Q: The target is a CdiI immunity protein domain-containing protein: MKLYRDEHNDPRAEAEGDLAILAAYLESDVQEDKEAAIELLQFLERKHGERIGNAYSITFDDKYVSIEPLHDAEGVQKIGRNIFFQAVEAWIVFISD

The starting design is a 92-residue minibinder: SLSYEEAFEEIKKIMKELAKMNTKELQEFSRELKRKSKTDPVYLALLIHGPVIIPVRNRYRRLIEAGKIKEAEKVLDEFVEKVAEEVVKLQQ

Predicted complex (target, then binder):
Amino acid sequence: MKLYRDEHNDPRAEAEGDLAILAAYLESDVQEDKEAAIELLQFLERKHGERIGNAYSITFDDKYVSIEPLHDAEGVQKIGRNIFFQAVEAWIVFISD
Amino acid sequence: SLSYEEAFEEIKKIMKELAKMNTKELQEFSRELKRKSKTDPVYLALLIHGPVIIPVRNRYRRLIEAGKIKEAEKVLDEFVEKVAEEVVKLQQ
């Protein structure tokens, strides 16, 4: 996953495959919100929780993190818990800079 | 039904309220957005543009904090125009 600031100084994430929706979620519904990002890791640890953003809904269980678009839903995409943890930690470090 | 101008004013008011919200209030707004989008074309138009709501809010705030008031209003107005056009389209 590639993290960068665009020409407007907005934090962005770029990824392929299974990480593409997570990248989109981080740049749309998390953005600069460190408190929100920390809460996601708490939901991950507890293997339970839900957060409704402006673009996506995200839920947590014992196997997966599930992300679904709120508009034009193309279905739920599932992400492994370890991959999600690493990506969100990287995002927290990135937006804390 | 709302005119373009009425939609523009309502959306701009919503975005300026968002600029004042903390994390908890932003989460409450997201739930309200999903709920109201089912019956209110302003909220449906906002939901369609959902991926850029927080980015626009944050860019507006950074520009205000930097003292660049005219640039901040331009960023906001450009987004609000797009959403207001969406409202009119949804009502056709």
């Amino acid at each position: 996953m590639k993290l960068y600031r665009d020409e407007h100084n907005d934090p962005r994430a770029e990824a392929e495959g299974d990480l593409a929706i997570l990248a989109a979620y981080l740049e749309s519904d998390v953005q600069e919100d460190k408190e929100a990002a920390i809460e996601l890791l708490q939901f991950l640890e507890r293997k339970h929780g839900e957060r409704i953003g402006n673009a996506y809904s995200i839920t947590f269980d014992d196997k997966y993190v599930s992300i679904e678009p709120l508009h034009d839903a193309e279905g739920v995409q599932k992400i492994g818990r370890n991959i999600f943890f690493q990506a969100v930690e990287a995002w927290i470090v990135f937006i804390s800079d | 039904s709302l005119s373009y101008e009425e939609a523009f004013e309502e959306i701009k008011k919503i975005m300026k309220e968002l600029a004042k919200m903390n994390t908890k209030e932003l989460q409450e707004f997201s739930r309200e957005l999903k709920r109201k989008s089912k019956t209110d074309p302003v909220y449906l138009a906002l939901l369609i543009h959902g991926p850029v709501i927080i980015p626009v809010r944050n860019r507006y705030r950074r520009l205000i904090e930097a003292g660049k008031i005219k640039e901040a209003e331009k960023v906001l107005d450009e987004f609000v125009e797009k959403v207001a056009e969406e409202v009119v389209k949804l009502q056709q």

How does it sit on the target?

A: It uses its second and third helices. On helix 2, Thr23 and Gln27 hydrogen-bond to target Asp33 and Glu39, while Phe29, Ser30 and Leu33 gather around target Asn54. Helix 3 runs past target Leu70, His71, Asn54 and Gln31, then brings Arg59 and Arg62 to an acidic patch around target Asp10. All structures and outcomes here are computed predictions, not laboratory measurements. Each candidate is compared with the reference, the best design so far.

Q: Would p.Tyr4Phe/p.Pro51Ala/p.Val52Leu be a gain or a loss for binding?

A: A predicted gain, and this candidate becomes the reference. In helix 3, binder Pro51 rests on target Ala55, whereas alanine only grazes target Ser28 and Ala55. Binder positions 4 and 52 have no lasting target contact before or after. The contacts don't explain the gain; removing a proline may ease the helix, but no change is tested alone.

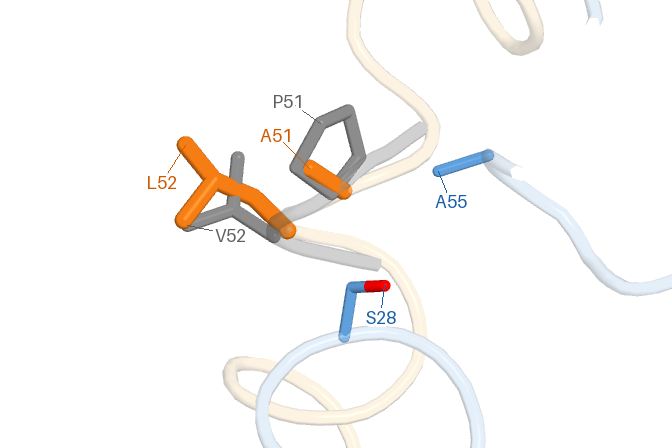
The p.Pro51Ala/p.Val52Leu changes, with old side chains gray, new ones orange, and target Ser28 and Ala55 blue. Each close-up shows one of several predicted models, with close polar atoms joined by dashes; the text follows the consensus of the predictions, so the two can differ.

Q: Will the target be bound less tightly after p.Ser30Asp/p.Leu44Ile?

A: Yes, far less tightly, by prediction. In the reference, binder Ser30 lies against target Gly53 and hydrogen-bonds to target Asn54, while binder Leu44 brushes target His71. The candidate cannot be placed reliably, so its contacts are unknown. A charged aspartate may be hard to accommodate so near the target's backbone.

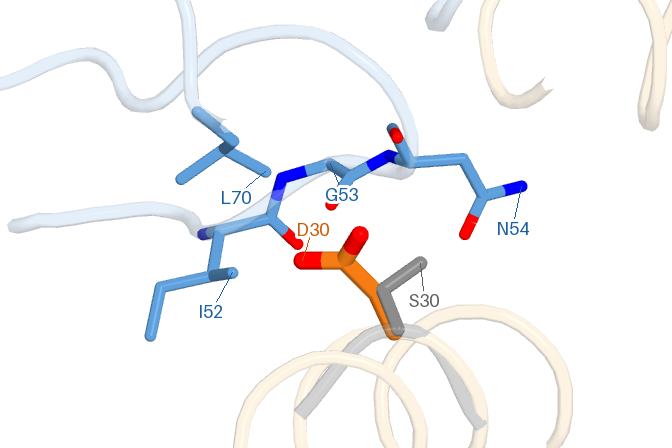
The p.Ser30Asp change, overlaid on the reference pose beside target Gly53 and Asn54.

Q: Is binding impaired by p.Ser30Lys/p.Ala51Leu/p.Arg59Lys?

A: Yes, predicted binding is severely impaired, and no dependable arrangement emerges. Binder Arg59 normally leans on target His8 and forms a salt bridge with target Asp10. Lysine keeps the charge but lacks arginine's flat, branched tip. The larger side chains at binder positions 30 and 51 could also crowd target Gly53 and Ala55.

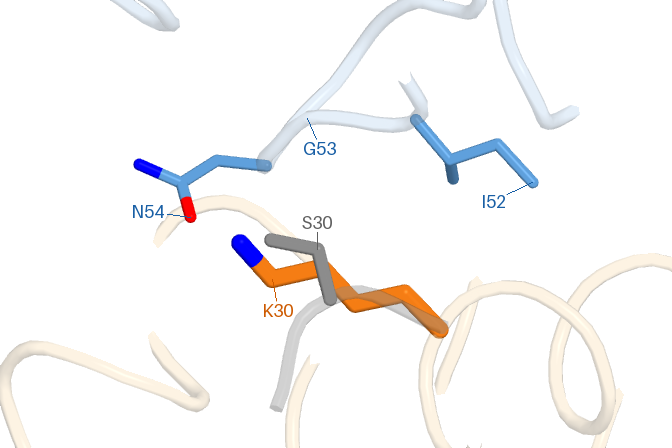
The p.Ser30Lys change beside target Ile52, Gly53 and Asn54.

Q: Does the p.Ile53Glu/p.Asn58Arg candidate bind more tightly than the reference?

A: No; modelled binding is much weaker, and the binder's position is uncertain. Beforehand, binder Ile53 sits against target Asn54, and binder Asn58 hydrogen-bonds to target Gln31. Glutamate puts charge where a hydrophobic side chain fits, and arginine may be too long to reproduce the hydrogen bond.

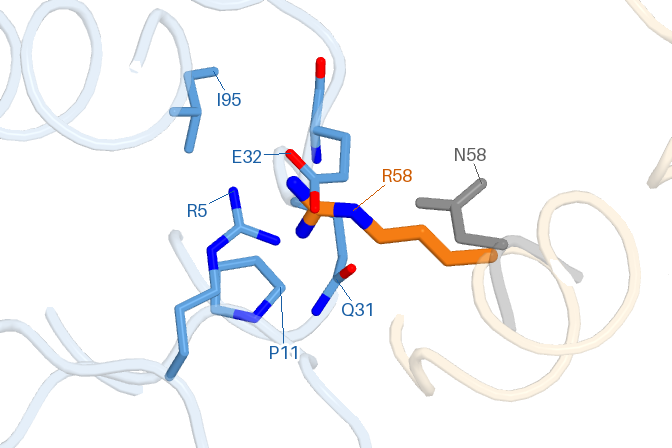
The p.Asn58Arg change, overlaid on the reference pose near target Arg5, Gln31 and Glu32.

Q: Would p.Leu44Phe/p.Ala51Ser be a gain or a loss?

A: Neither one in the prediction, so the reference stays. Binder Phe44 meets target His71 more fully than leucine does, and serine at binder position 51 skims target Ser28 and Ala55 just as alanine does. Binder Arg62 also adds a hydrogen bond to the backbone of target Asn9. Extra contact need not make a better design.

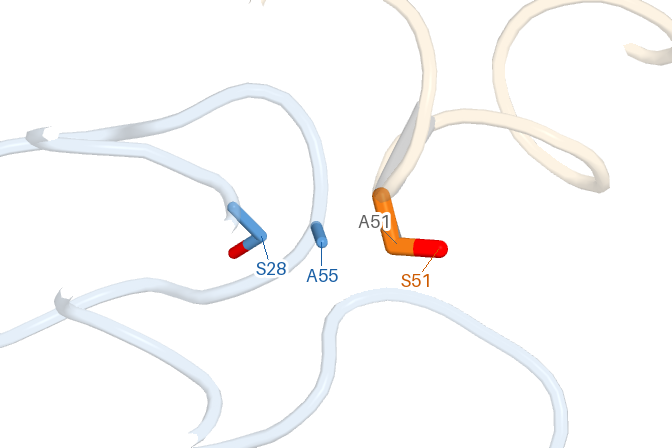
The p.Ala51Ser change beside target Ser28 and Ala55.

Q: Will the target be held less tightly after p.Leu26Thr/p.Gln27Met?

A: No, about equally tightly, as computed, and the changes are not kept. Binder position 26 has no persistent target contact either way. Binder position 27 trades its hydrogen bond to target Glu39 for methionine packing against target Ala36 and Arg51. That bond therefore seems replaceable.

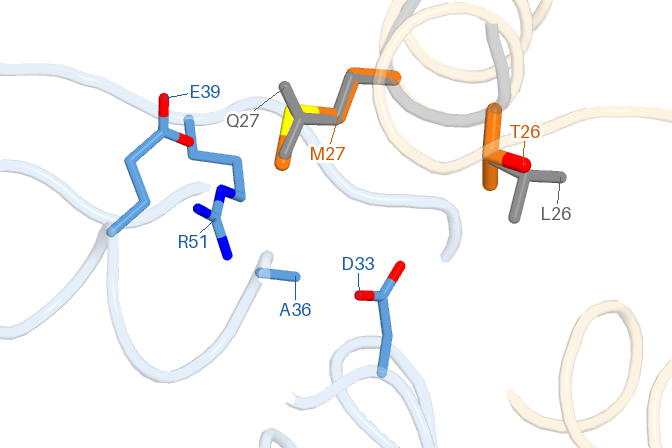
The p.Leu26Thr/p.Gln27Met changes near target Ala36, Glu39 and Arg51.

Q: Does p.Leu33Arg/p.Ile53Thr impair binding?

A: Yes, it is predicted to impair it greatly. Binder Arg33 keeps leucine's contact with target Asn54 and adds hydrogen bonds to the backbone of target Gly53 and Asn54. However, binder position 53 loses its hold on target Asn54, and binder Gln27 its bond to target Glu39. The new polar contacts may not repay the cost of burying a charge and giving up hydrophobic packing.

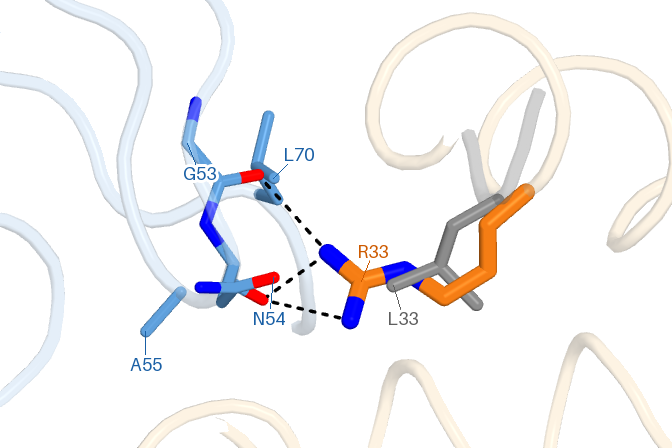
The p.Leu33Arg change beside target Gly53, Asn54 and Leu70.

Q: Does p.Leu26Phe/p.Leu47Ala/p.Ile53Met give tighter binding than the reference?

A: No; expected binding is far weaker. Binder Leu47 nestles against target Leu70 and His71, but alanine hardly reaches target Asn54 and His71. Binder Met53 still meets target Asn54, and binder position 26 remains without steady contact. Although binder Ser30 and Leu33 gain contacts, binder Thr23 lets go of target Asp33 and Glu35. Losing leucine's bulk may shift how the helices sit.

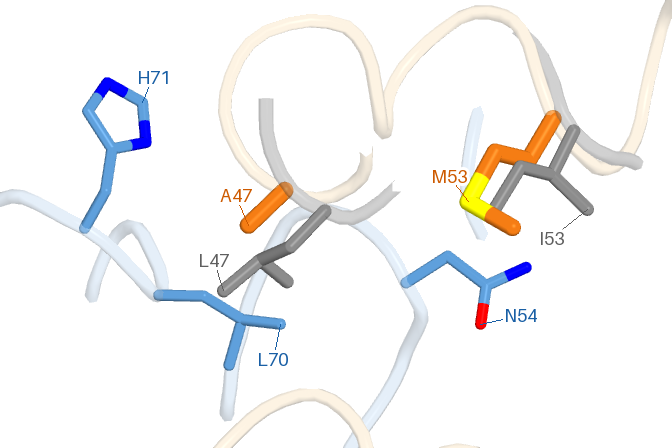
The p.Leu47Ala/p.Ile53Met changes beside target Asn54, Leu70 and His71.

Q: Is p.Ser30Phe/p.Ile54Asn a gain or a loss for binding?

A: A large predicted loss. Binder Phe30 covers target Gly53 and Asn54 but cannot make serine's hydrogen bond. Binder position 54 leaves target Gln31 and hydrogen-bonds to target Asn54 instead. Binder Leu33 and Gln27 also part from target Asn54 and Glu39, respectively, suggesting a poorer fit around this target loop despite some new bonds.

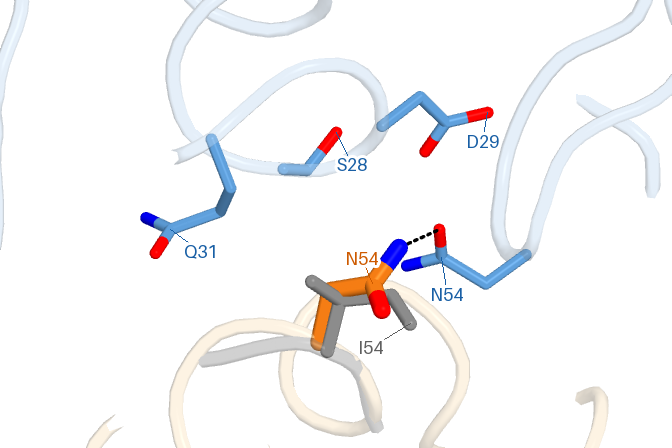
The p.Ile54Asn change among target Asp29, Gln31 and Asn54.

Q: Will the target be bound less tightly after p.Pro55Asp/p.Arg59Ser?

A: Yes, much less tightly in the prediction, which settles on no clear placement. In the reference, binder Pro55 touches target Gln31, and binder Arg59 pairs with target Asp10. Removing a positive charge while adding a negative one probably suits this acidic surface poorly.

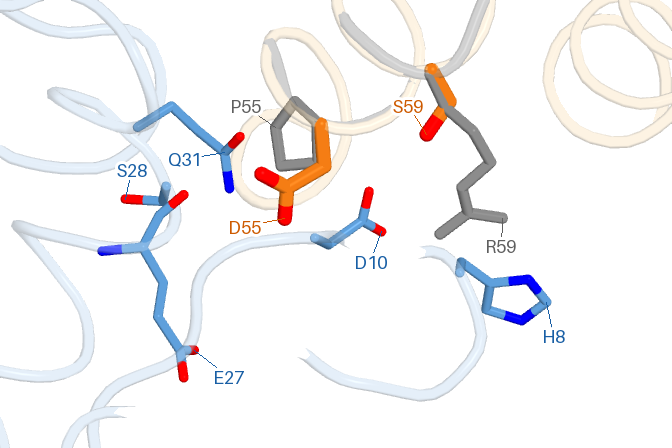
The p.Pro55Asp/p.Arg59Ser changes, overlaid on the reference pose near target His8, Asp10 and Gln31.

Q: Is binding impaired by p.Ser30Thr/p.Ala51Tyr/p.Ile53Gln?

A: Yes, computed binding is heavily impaired, with no trustworthy structure to inspect. The original binder residues all face the target loop from Gly53 to Ala55. Threonine adds a branch, tyrosine a large ring, and glutamine a polar end, so crowding or lost hydrophobic contact could be responsible.

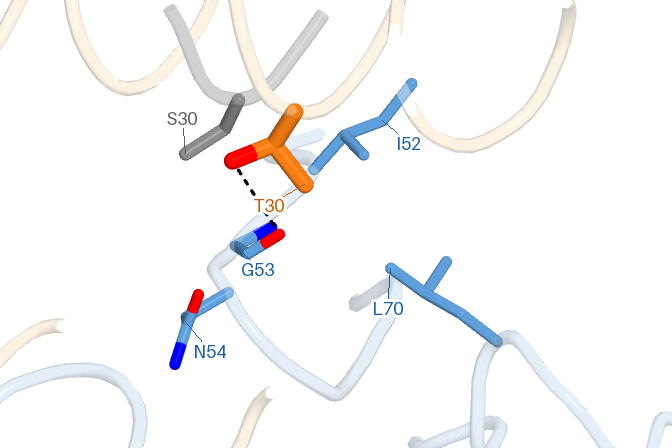
The p.Ser30Thr change beside target Ile52, Gly53 and Asn54.

Q: Does the p.Gln27Ile/p.Arg31Ile/p.Asn58Asp candidate bind more tightly than the reference?

A: No; predicted binding is far weaker, and the new contacts are unresolved. In the reference, binder Gln27 bonds to target Glu39, binder Arg31 lies on target Ile52, and binder Asn58 bonds to target Gln31. Since methionine is tolerated at position 27, the shift toward negative charge at the other positions is a plausible cause.

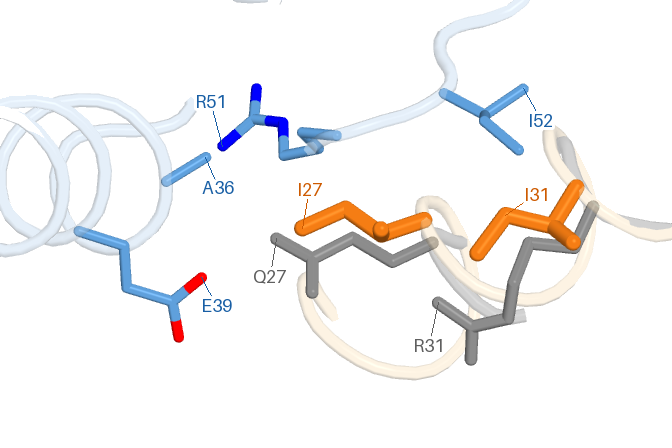
The p.Gln27Ile/p.Arg31Ile changes, overlaid on the reference pose near target Glu39 and Ile52.

Q: Would p.Leu47Ala/p.Asn58His/p.Arg62Gln be a gain or a loss?

A: A large computed loss, leaving the docking in doubt. Binder Arg62 ordinarily forms salt bridges with target Asp10 and Glu32 and bonds to the backbone of target His8, despite positive target Arg5 nearby. Neutral glutamine cannot form those bridges. The other changes may also cost contact with target Leu70 and Gln31.

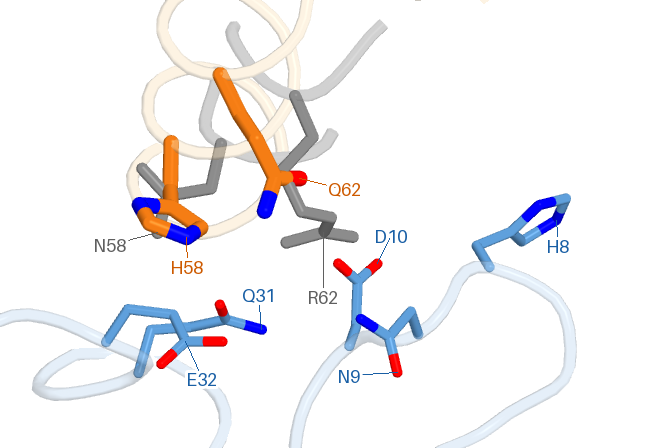
The p.Asn58His/p.Arg62Gln changes near target Asp10, Gln31 and Glu32.

Q: Will the target be held less tightly after p.Ile11Val/p.Ile54Leu?

A: No, more tightly, as predicted, and this candidate becomes the reference. Binder Leu54 keeps isoleucine's contact with target Gln31 and also reaches target Asp29. Binder Asn58 now rests on target Glu32, and binder Arg62 bonds to the backbone of target Asn9. Binder position 11, in helix 1, makes no steady target contact in either form. Leucine's different branching is thus the likelier explanation, though it is not tested alone.

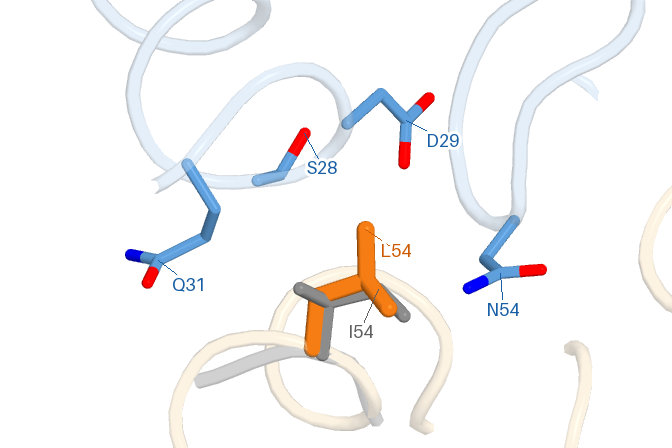
The p.Ile54Leu change among target Ser28, Asp29, Gln31 and Asn54.

Q: Does p.Arg59Met/p.Arg62Thr impair binding?

A: Yes, modelled binding drops sharply, and no convincing complex appears. In the reference, these binder arginines converge on target Asp10, with Arg62 also reaching target Glu32. Neither replacement is charged, which suggests that this acidic patch needs a positive partner.

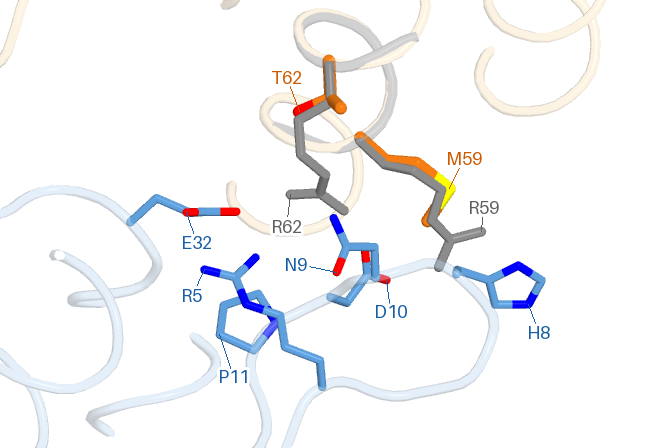
The p.Arg59Met/p.Arg62Thr changes, overlaid on the reference pose near target His8, Asp10 and Glu32.

Q: Does p.Phe29Trp/p.Leu54Asn/p.Arg59Ala give tighter binding than the reference?

A: No; binding is expected to be much weaker, with no reliable geometry. Binder Phe29 only brushes target Asn54 in the reference, whereas binder Leu54 fits against target Asp29 and Gln31, and binder Arg59 engages target His8 and Asp10. Losing the hydrophobic side chain and the salt bridge could each contribute, as could tryptophan's bulk.

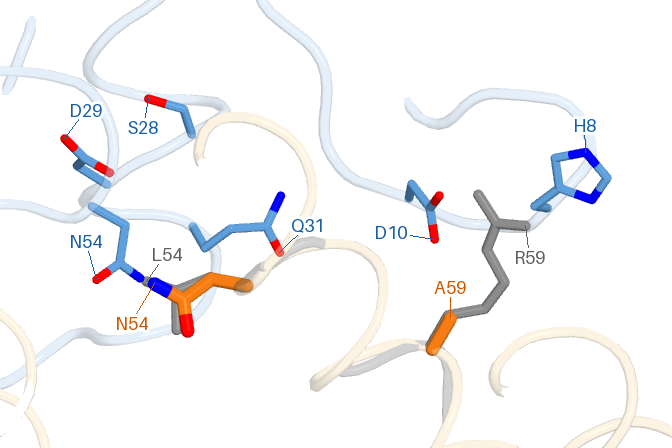
The p.Leu54Asn/p.Arg59Ala changes, overlaid on the reference pose near target Asp10, Asp29 and Gln31.

Q: Is p.Leu33Pro/p.Leu47Tyr/p.Arg62Met a gain or a loss?

A: A large predicted loss, and where the binder sits becomes unclear. Proline may distort helix 2 where binder Leu33 meets target Asn54. Tyrosine may not fit leucine's place against target Leu70 and His71, and methionine cannot keep arginine's salt bridges to target Asp10 and Glu32.

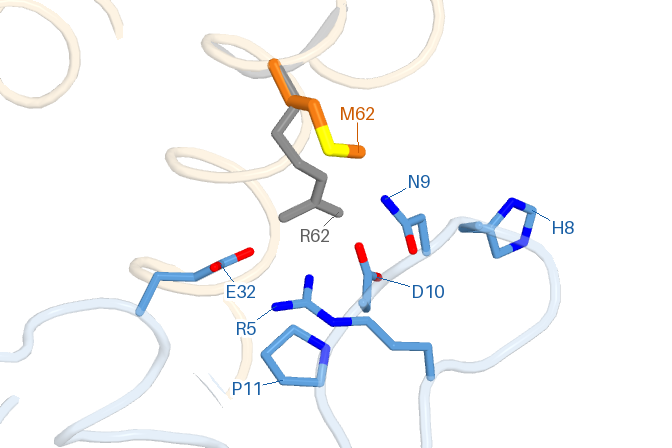
The p.Arg62Met change, overlaid on the reference pose near target His8, Asp10 and Glu32.

Q: Will the target be bound less tightly after p.Pro55Leu/p.Arg62Lys?

A: Yes, far less tightly by prediction, with the new interface undetermined. Lysine preserves the charge of binder Arg62 but may be unable to span target Asp10, Glu32 and the backbone of target His8 and Asn9. Alternatively, leucine may disturb the fit of binder position 55 against target Gln31.

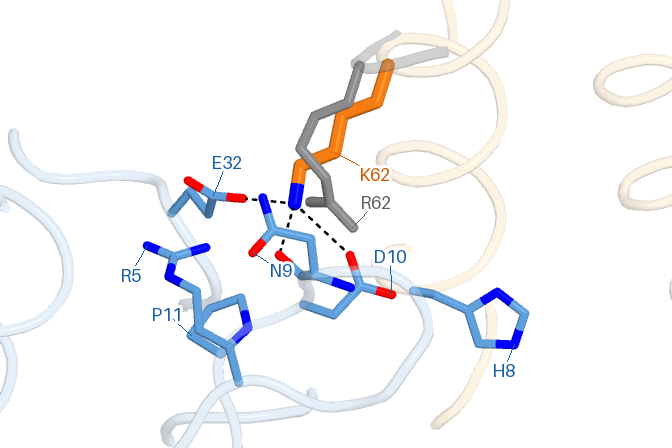
The p.Arg62Lys change near target His8, Asn9, Asp10 and Glu32.

Q: Which design is the best overall?

A: The one carrying p.Tyr4Phe/p.Ile11Val/p.Pro51Ala/p.Val52Leu/p.Ile54Leu. It is predicted to bind far better than the starting design, and its interface is modelled with confidence. Its sequence is: SLSFEEAFEEVKKIMKELAKMNTKELQEFSRELKRKSKTDPVYLALLIHGALILPVRNRYRRLIEAGKIKEAEKVLDEFVEKVAEEVVKLQQ

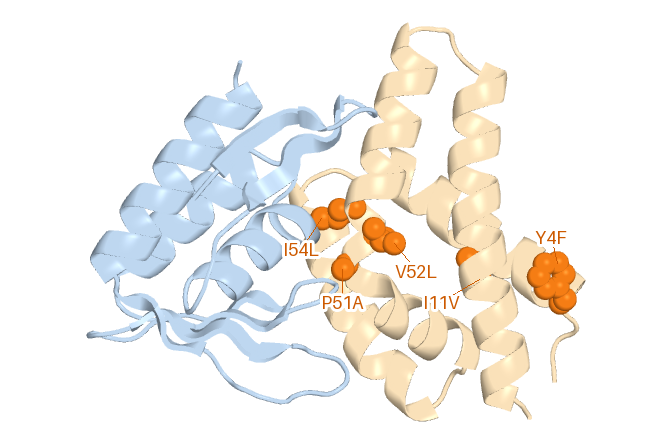
The whole final complex, with the target pale blue, the binder pale orange, and side chains that differ from the start as orange spheres.

Q: What does this target want from a binder?

A: The predictions favor arginines at binder positions 59 and 62, facing the acidic patch of target Asp10 and Glu32. They favor hydrophobic side chains nearby: binder Leu47 against target Leu70 and His71, binder Leu33 and Ile53 around target Asn54, and binder Leu54 against target Asp29 and Gln31. Small residues appear to suit the target loop from Gly53 to Ala55, with serine at binder position 30 and alanine or serine at 51. Binder Pro55 and Asn58 complete the fit at target Gln31, and binder Thr23 holds target Asp33, while binder positions 26, 27 and 44 allow some variation.

The predictions disfavor candidates that enlarge binder positions 30 or 51, make the hydrophobic positions polar, add acidic residues to the interface, or replace Arg59 or Arg62, even with lysine. Because the changes come in groups, each preference is an inference, but together they point to positive charge at the acidic patch and close, uncrowded packing around target Asn54.